Client: The site on endodeoxyribonuclease RusA is mostly helical and mixes positively charged side chains with greasy and polar ones. How does a nanobody satisfy all three?

Consultant: We can weigh mutations round by round against the incumbent, the best design so far. Every structure and outcome here is a model's prediction, with no experiment behind it.

Client: The target is: MIYKIIIPGRPVPKGRPRWNKSTGAIYTPPETKRYEKTVYIFAKSQMTKMLKGDVDVRIKVYTKRKMDIDNVAKSILDGLIGAAFEDDKQVKRLEIEMLDKVDEEQVIIEIGEIENDKKRNRKSKTMSDD

The starting nanobody, numbered sequentially with no antibody scheme, is: QVQLVESGGGLVQAGGSLRLSCAASGATSSSLDMTWFRQAPGKEREFVAAVLRDIGVTTYLPSVKGRFTISRDNAKNTVYLQMSSLKPEDTAVYYCGGAKMLSGLGTEDIDYWGQGTQVTVSS

Predicted complex (target, then binder):
Amino acid sequence: MIYKIIIPGRPVPKGRPRWNKSTGAIYTPPETKRYEKTVYIFAKSQMTKMLKGDVDVRIKVYTKRKMDIDNVAKSILDGLIGAAFEDDKQVKRLEIEMLDKVDEEQVIIEIGEIENDKKRNRKSKTMSDD
Amino acid sequence: QVQLVESGGGLVQAGGSLRLSCAASGATSSSLDMTWFRQAPGKEREFVAAVLRDIGVTTYLPSVKGRFTISRDNAKNTVYLQMSSLKPEDTAVYYCGGAKMLSGLGTEDIDYWGQGTQVTVSS
């Protein structure tokens, strides 16, 4: 099963961590934190369940703004944690494409479970033992 | 203090329409992420729709997408849920909820609740 999540608007790429001089704490910038929660809300509302297996994530980003693609992917993937999957280590394949042909800015995310190659290899070996 | 008051519920035949209103006071509705939840008899309160305060984007429970529309009227400090193509399964008490920053879709993620308005869809 493949889930499709559509988030209107321009993404906010993952910002560099900032330091609170008073406390010494390292924190995520508020604009990044807000976008990650937006991704979480859209995923949580548009998916019927969290995926437990390994996943393939495909992202199309429609924006006129030039952005570092890795920082965009990071903010989106961080926002998906707890809604689409439990742990970003479940992401075994990631495709992201920045597209500047836009009538409306948006992010389109497709997420699906993938079959484990080790399970496929074991099935072949079991059959050959006959 | 922030108060939310729902109105517009009632009895409607399947296929009909209703518009729910949520009037806010004590804060502007535009300063909050605004939501609608519903609670059917014997079930837990569930998320229906949200409109986020910053860019005004909306998202919906999949079973209501295309039938329900959440919107905000800043001049009236009011949030609406326009419901159409209503089904008996939509029968519930509908609650308006507000959050300073919506971080999840559970009831624990909502900072302010209205009292609820009953919607009954007869077949």
């Amino acid at each position: 099963m493949i889930y499709k999540i559509i988030i209107p608007g321009r993404p906010v790429p993952k910002g560099r961590p900032r330091w609170n001089k008073s406390t010494g704490a390292i924190y995520t910038p508020p604009e990044t934190k807000r976008y990650e929660k937006t991704v979480y809300i859209f995923a949580k509302s548009q998916m019927t369940k969290m995926l437990k297996g390994d996943v393939d994530v495909r992202i199309k980003v429609y924006t006129k703004r030039k952005m570092d693609i890795d920082n965009v992917a990071k903010s989106i993937l961080d926002g998906l944690i707890g809604a689409a999957f439990e742990d970003d280590k479940q992401v075994k394949r990631l495709e992201i494409e920045m597209l500047d042909k836009v009538d409306e800015e948006q992010v389109i995310i497709e997420i699906g479970e993938i079959e484990n190659d080790k399970k496929r290899n074991r099935k072949s070996k079991t059959m050959s033992d006959d | 203090q922030v108060q939310l008051v729902e109105s517009g519920g009632g009895l409607v035949q399947a296929g009909g329409s209703l518009r729910l209103s949520c009037a806010a006071s004590g804060a502007t509705s535009s300063s909050l992420d605004m939501t609608w939840f519903r609670q059917a008899p014997g079930k837990e309160r569930e998320f229906v729709a949200a409109v986020l305060r910053d860019i005004g984007v909306t998202t919906y429970l999949p079973s209501v997408k295309g039938r329900f529309t959440i919107s905000r009227d800043n001049a009236k400090n009011t949030v609406y849920l326009q419901m159409s193509s209503l089904k008996p399964e939509d029968t519930a008490v509908y609650y308006c909820g507000g959050a300073k920053m919506l971080s999840g879709l559970g009831t624990e993620d909502i900072d302010y609740w209205g009292q609820g308005t009953q919607v009954t869809v007869s077949s």

Does D33T in the binder cost us anything in binding?

Consultant: Yes, predicted binding falls sharply. D33 in CDR1 forms a salt bridge with the target's R34, which neutral threonine cannot do. The variant has no reliable pose, so blaming the lost charge is an inference.

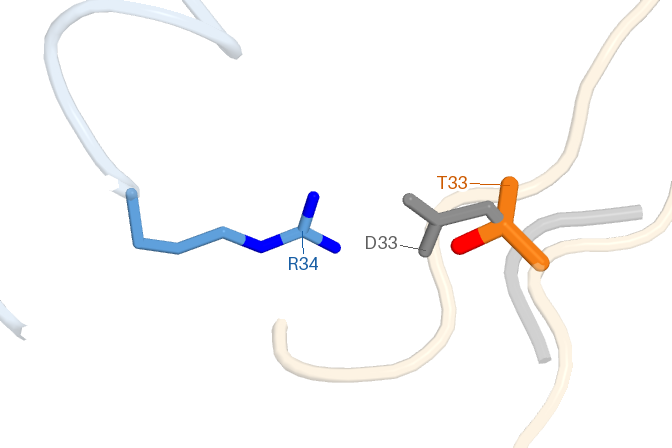
D33T near target R34, overlaid on the earlier pose, with the old side chain gray, the new one orange and target residues blue. These views use one predicted model apiece and draw its polar contacts as dashes; a bond that most other predictions lack is treated as absent in the text.

Client: Say what T59N does to the interaction.

Consultant: It loosens the modelled interaction greatly, leaving no trustworthy pose. T59 in CDR2 rests against target F42 and hydrogen-bonds to S45 and Q46. Asparagine can hydrogen-bond too, but probably misses threonine's methyl group and geometry.

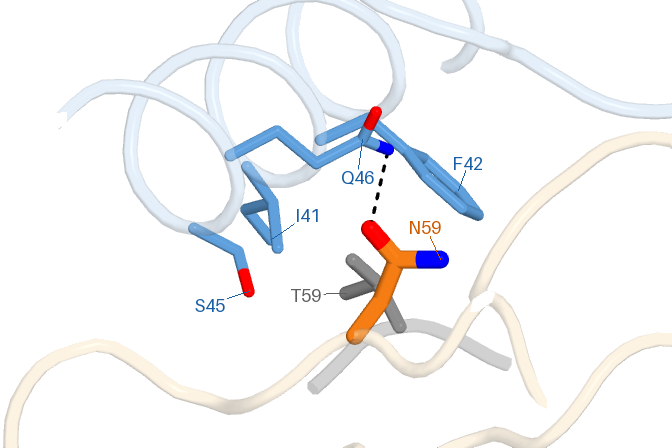
T59N with target I41, F42, S45 and Q46.

Client: So if I introduce T58K+L102Q, does binding go down?

Consultant: Yes, it is predicted to drop steeply, and the placement becomes uncertain. T58 in CDR2 only grazes target F42, while L102 in CDR3 packs against target I41. Polar glutamine may suit that greasy contact poorly, but either mutation could be responsible.

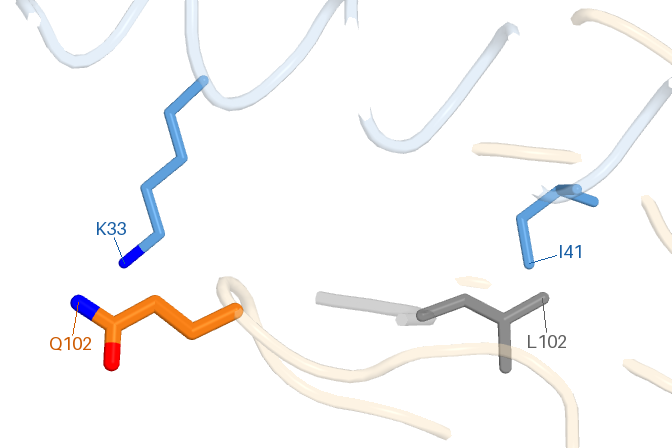
L102Q overlaid on the earlier pose, with target K33 and I41.

Client: Is there a binding cost to V57P+S103E?

Consultant: No, it gains predicted binding and becomes the incumbent. Proline at CDR2 position 57 keeps valine's contacts with target P8 and F42, and glutamate in CDR3 lies against target K37, as serine did. Binder R53 now packs against target R34 and binder T59 against target S45, though binder D54 loses its salt bridge to R34. Proline may stiffen the loop and glutamate may suit the positive surroundings, but I cannot divide the credit.

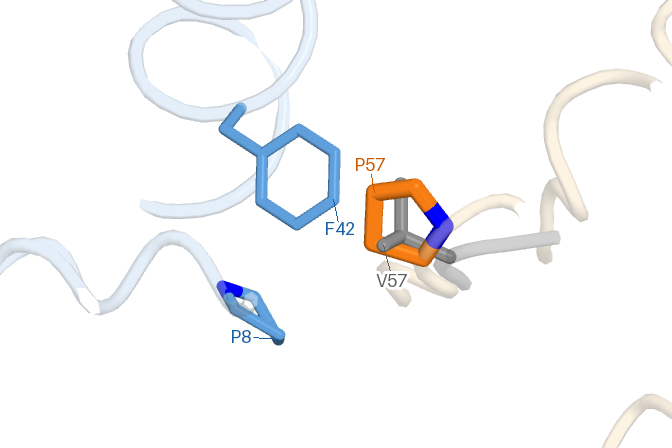
V57P with target P8 and F42.

Client: What does M101W do to the interaction?

Consultant: It loosens it in the prediction. M101 in CDR3 lies along target R34 and K37. Tryptophan keeps only R34, and binder E103 also loses K37. A flexible methionine may fit beside these long side chains better than a rigid ring.

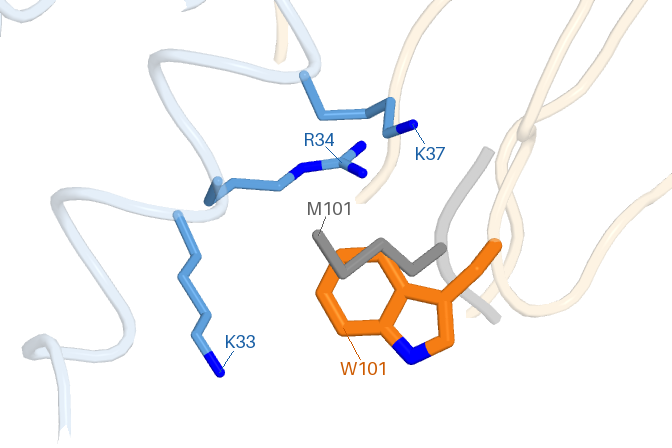
M101W with target K33, R34 and K37.

Client: If I make G104S, does binding drop?

Consultant: Yes, heavily, by the model's estimate. Both residues at this CDR3 position just brush target Y40 and I41, so local contacts explain little. Elsewhere, binder F47 leaves target S45 and binder P62 leaves target Q46. Perhaps the loop needs glycine's backbone freedom.

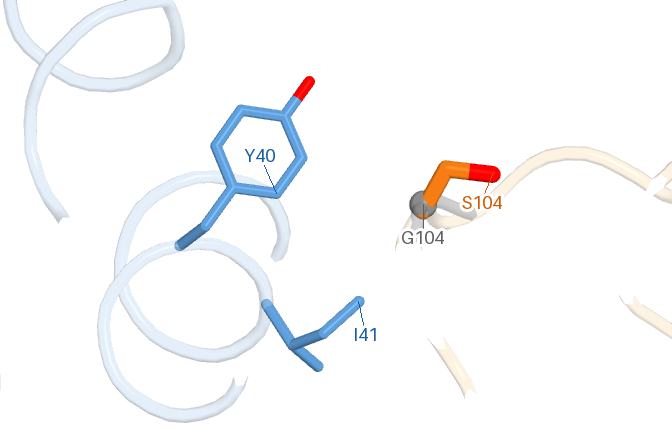
G104S with target Y40 and I41.

Client: Do we give up any binding with T59R?

Consultant: Yes, a great deal of predicted binding is lost, and no dependable pose emerges. Binder T59 packs against target F42 and S45 and hydrogen-bonds to S45 and Q46. With asparagine also faring badly, this spot seems to need threonine's compact shape as well as its polarity.

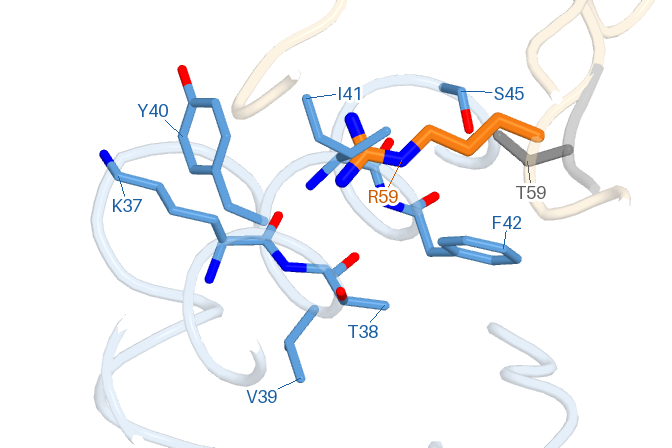
T59R overlaid on the earlier pose, with target K37 through F42 and S45.

Client: Tell me what T58G does to the interaction.

Consultant: It tightens the computed interaction, and joins V57P+S103E in the incumbent. Position 58 still only grazes target F42, but its neighbors shift. Binder L52 gains F42, I55 gains target P8, and D54 recovers its salt bridge to target R34. In exchange, binder R53, P57 and P62 lose their packing on target R34, F42 and Q46, respectively. Glycine plausibly lets CDR2 settle more favorably.

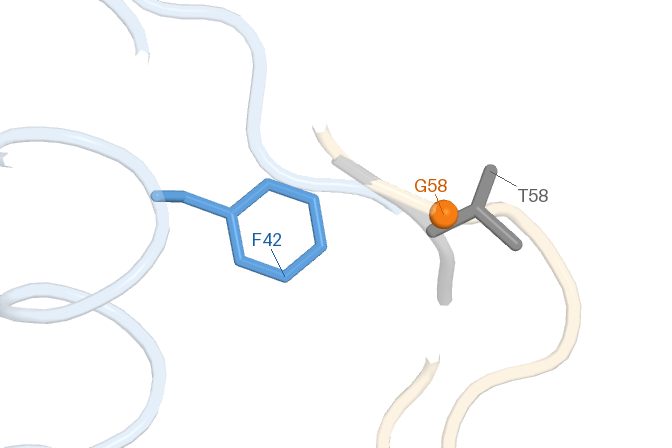
T58G with target F42.

Client: So if I then introduce G58I, does binding go down?

Consultant: Yes, predicted binding plunges. Isoleucine makes no more of target F42 than glycine does, while binder L52 loses F42 and binder I55 loses target T38 and F42. Branched like threonine, it may hold the loop in a less useful shape.

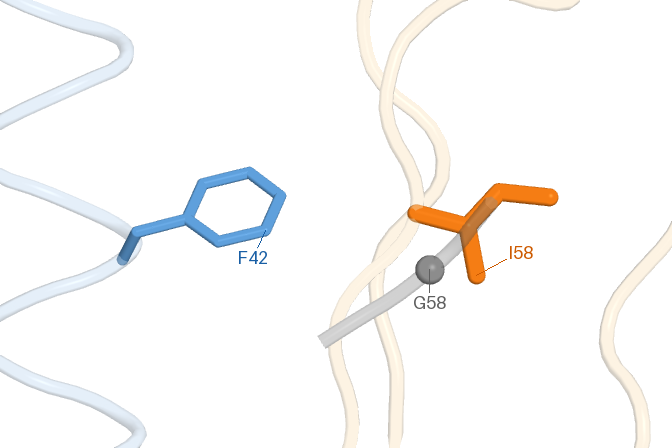
G58I with target F42.

Client: Does L52Y+I55G cost us binding?

Consultant: Yes, the predicted loss is large, and the binder sits differently. In CDR2, L52 covers target T38 and F42, and I55 covers both plus P8. Tyrosine instead lies against target R34 and K37 and hydrogen-bonds to T38, while glycine merely skims R34. Giving up the hydrophobic patch probably outweighs the new bond, though the mutations' effects cannot be separated.

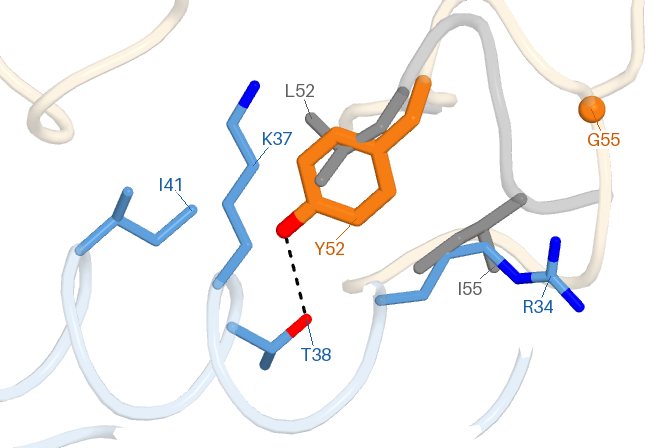
L52Y+I55G with target R34, K37, T38 and I41, the old binder overlaid on the new pose.

Client: Say what L52A+L105V does to the interaction.

Consultant: It is expected to loosen it severely, with no convincing pose. Binder L52 reaches target T38 and F42, and L105 in CDR3 spans target I41, K44 and S45. Both replacements are hydrophobic but shorter, and either may fall short of its partners.

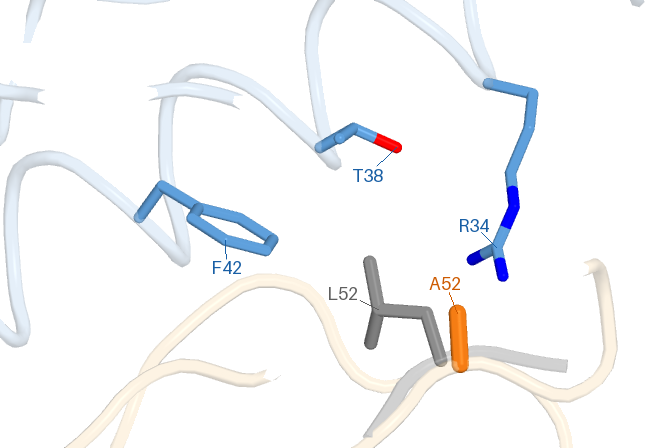
L52A overlaid on the earlier pose, with target R34, T38 and F42.

Client: If I introduce P57G, does binding fall?

Consultant: No, predicted binding holds about steady, and the incumbent keeps its proline. Binder P57 packs against target P8, whereas glycine only brushes P8 and F42. In this background, neither that packing nor proline's rigidity seems essential.

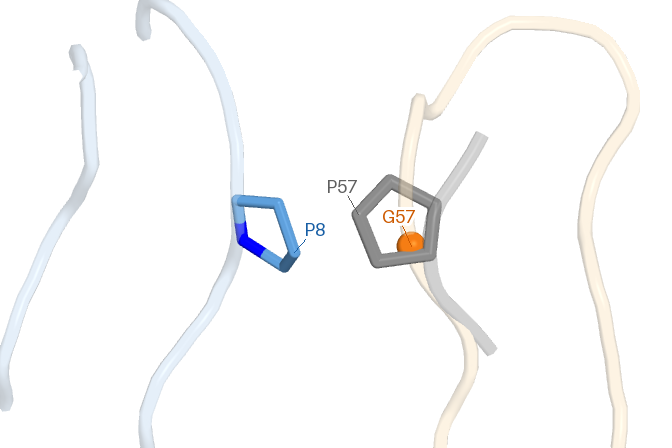
P57G with target P8.

Client: Does L102S+G104N cost anything in binding?

Consultant: Yes, much of the modelled binding goes. Serine gives up leucine's packing on target I41, only skimming it, R34 and K37. Asparagine gains packing on target Y40, and binder P62 meets target T48, evidently without compensating. Uncovering I41 could be the cause, but so could losing glycine, given G104S.

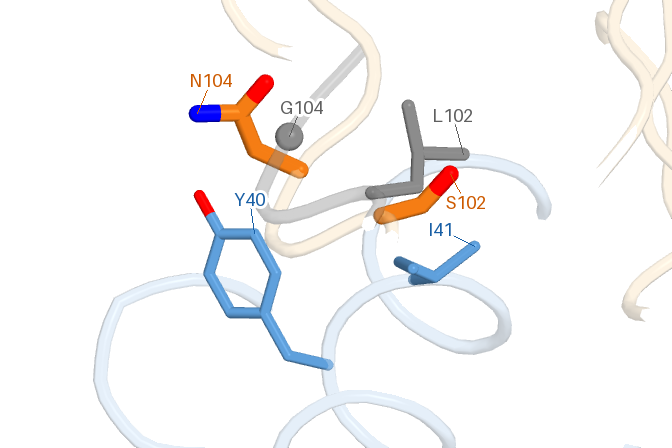
L102S+G104N with target Y40 and I41.

Client: And what does L52F+L105F do to the interaction?

Consultant: It loosens the predicted interaction drastically, and the pose is unresolved. The binder's leucines fit against target T38 and F42, and against I41, K44 and S45. Phenylalanine is greasy too, but its broad ring may not fit at one or both places.

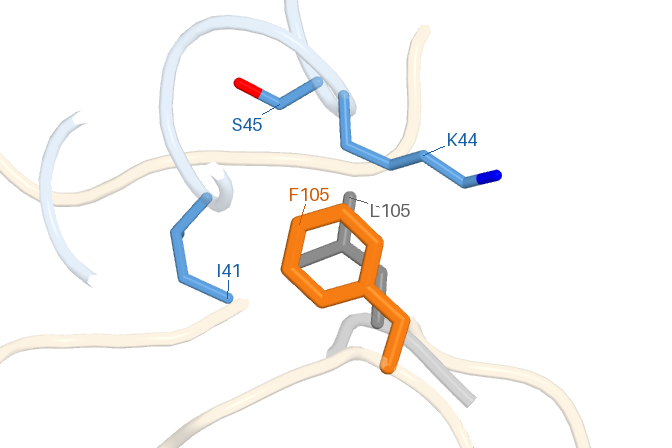
L105F with target I41, K44 and S45.

Client: So if I introduce D33N+L52K, does binding go down?

Consultant: Yes, the computed drop is steep, with no credible placement. Asparagine removes the charge that pairs binder D33 with target R34, and lysine puts a charge where leucine meets target T38 and F42. Either could hurt, and the first echoes D33T.

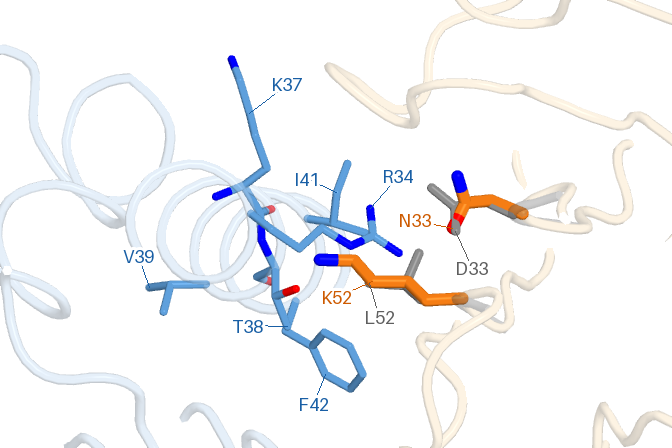
D33N+L52K overlaid on the earlier pose, with target R34, K37, T38, V39, I41 and F42.

Client: Which design comes out best overall?

Consultant: The one carrying V57P+T58G+S103E, predicted to bind far better than the start, with a confidently modelled interface: QVQLVESGGGLVQAGGSLRLSCAASGATSSSLDMTWFRQAPGKEREFVAAVLRDIGPGTYLPSVKGRFTISRDNAKNTVYLQMSSLKPEDTAVYYCGGAKMLEGLGTEDIDYWGQGTQVTVSS

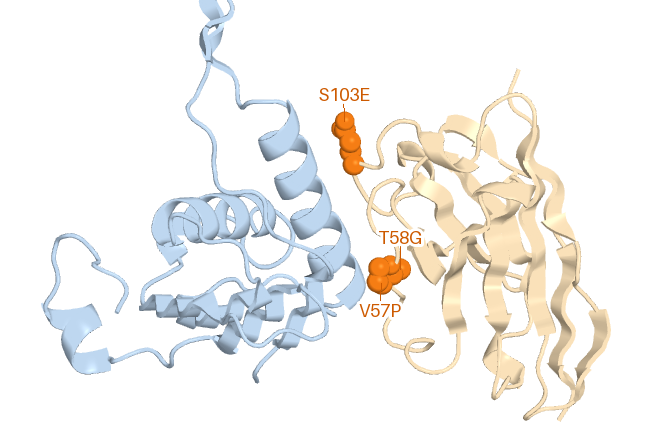
The final complex, with the target pale blue, the binder pale orange and side chains that differ from the start as orange spheres.

Client: What does this target want from a binder?

Consultant: The predictions favor negative charge beside target R34, supplied by binder D33 and D54. Binder E103 sits against target K37, though its individual benefit is unproven. They favor medium-sized aliphatic side chains on the hydrophobic surface: binder L52 and I55 around target T38 and F42, and L102 and L105 around target I41. The evidence for those comes from paired mutations, so it is less certain for each alone.

They also favor threonine at binder 59, hydrogen-bonding to target S45 and Q46, and glycine at 58 and 104, apparently for loop shape. Binder 57 looks more forgiving. They argue against neutralizing D33, replacing T59 or those glycines, putting tryptophan at 101, or trading the leucines for smaller, aromatic or polar residues.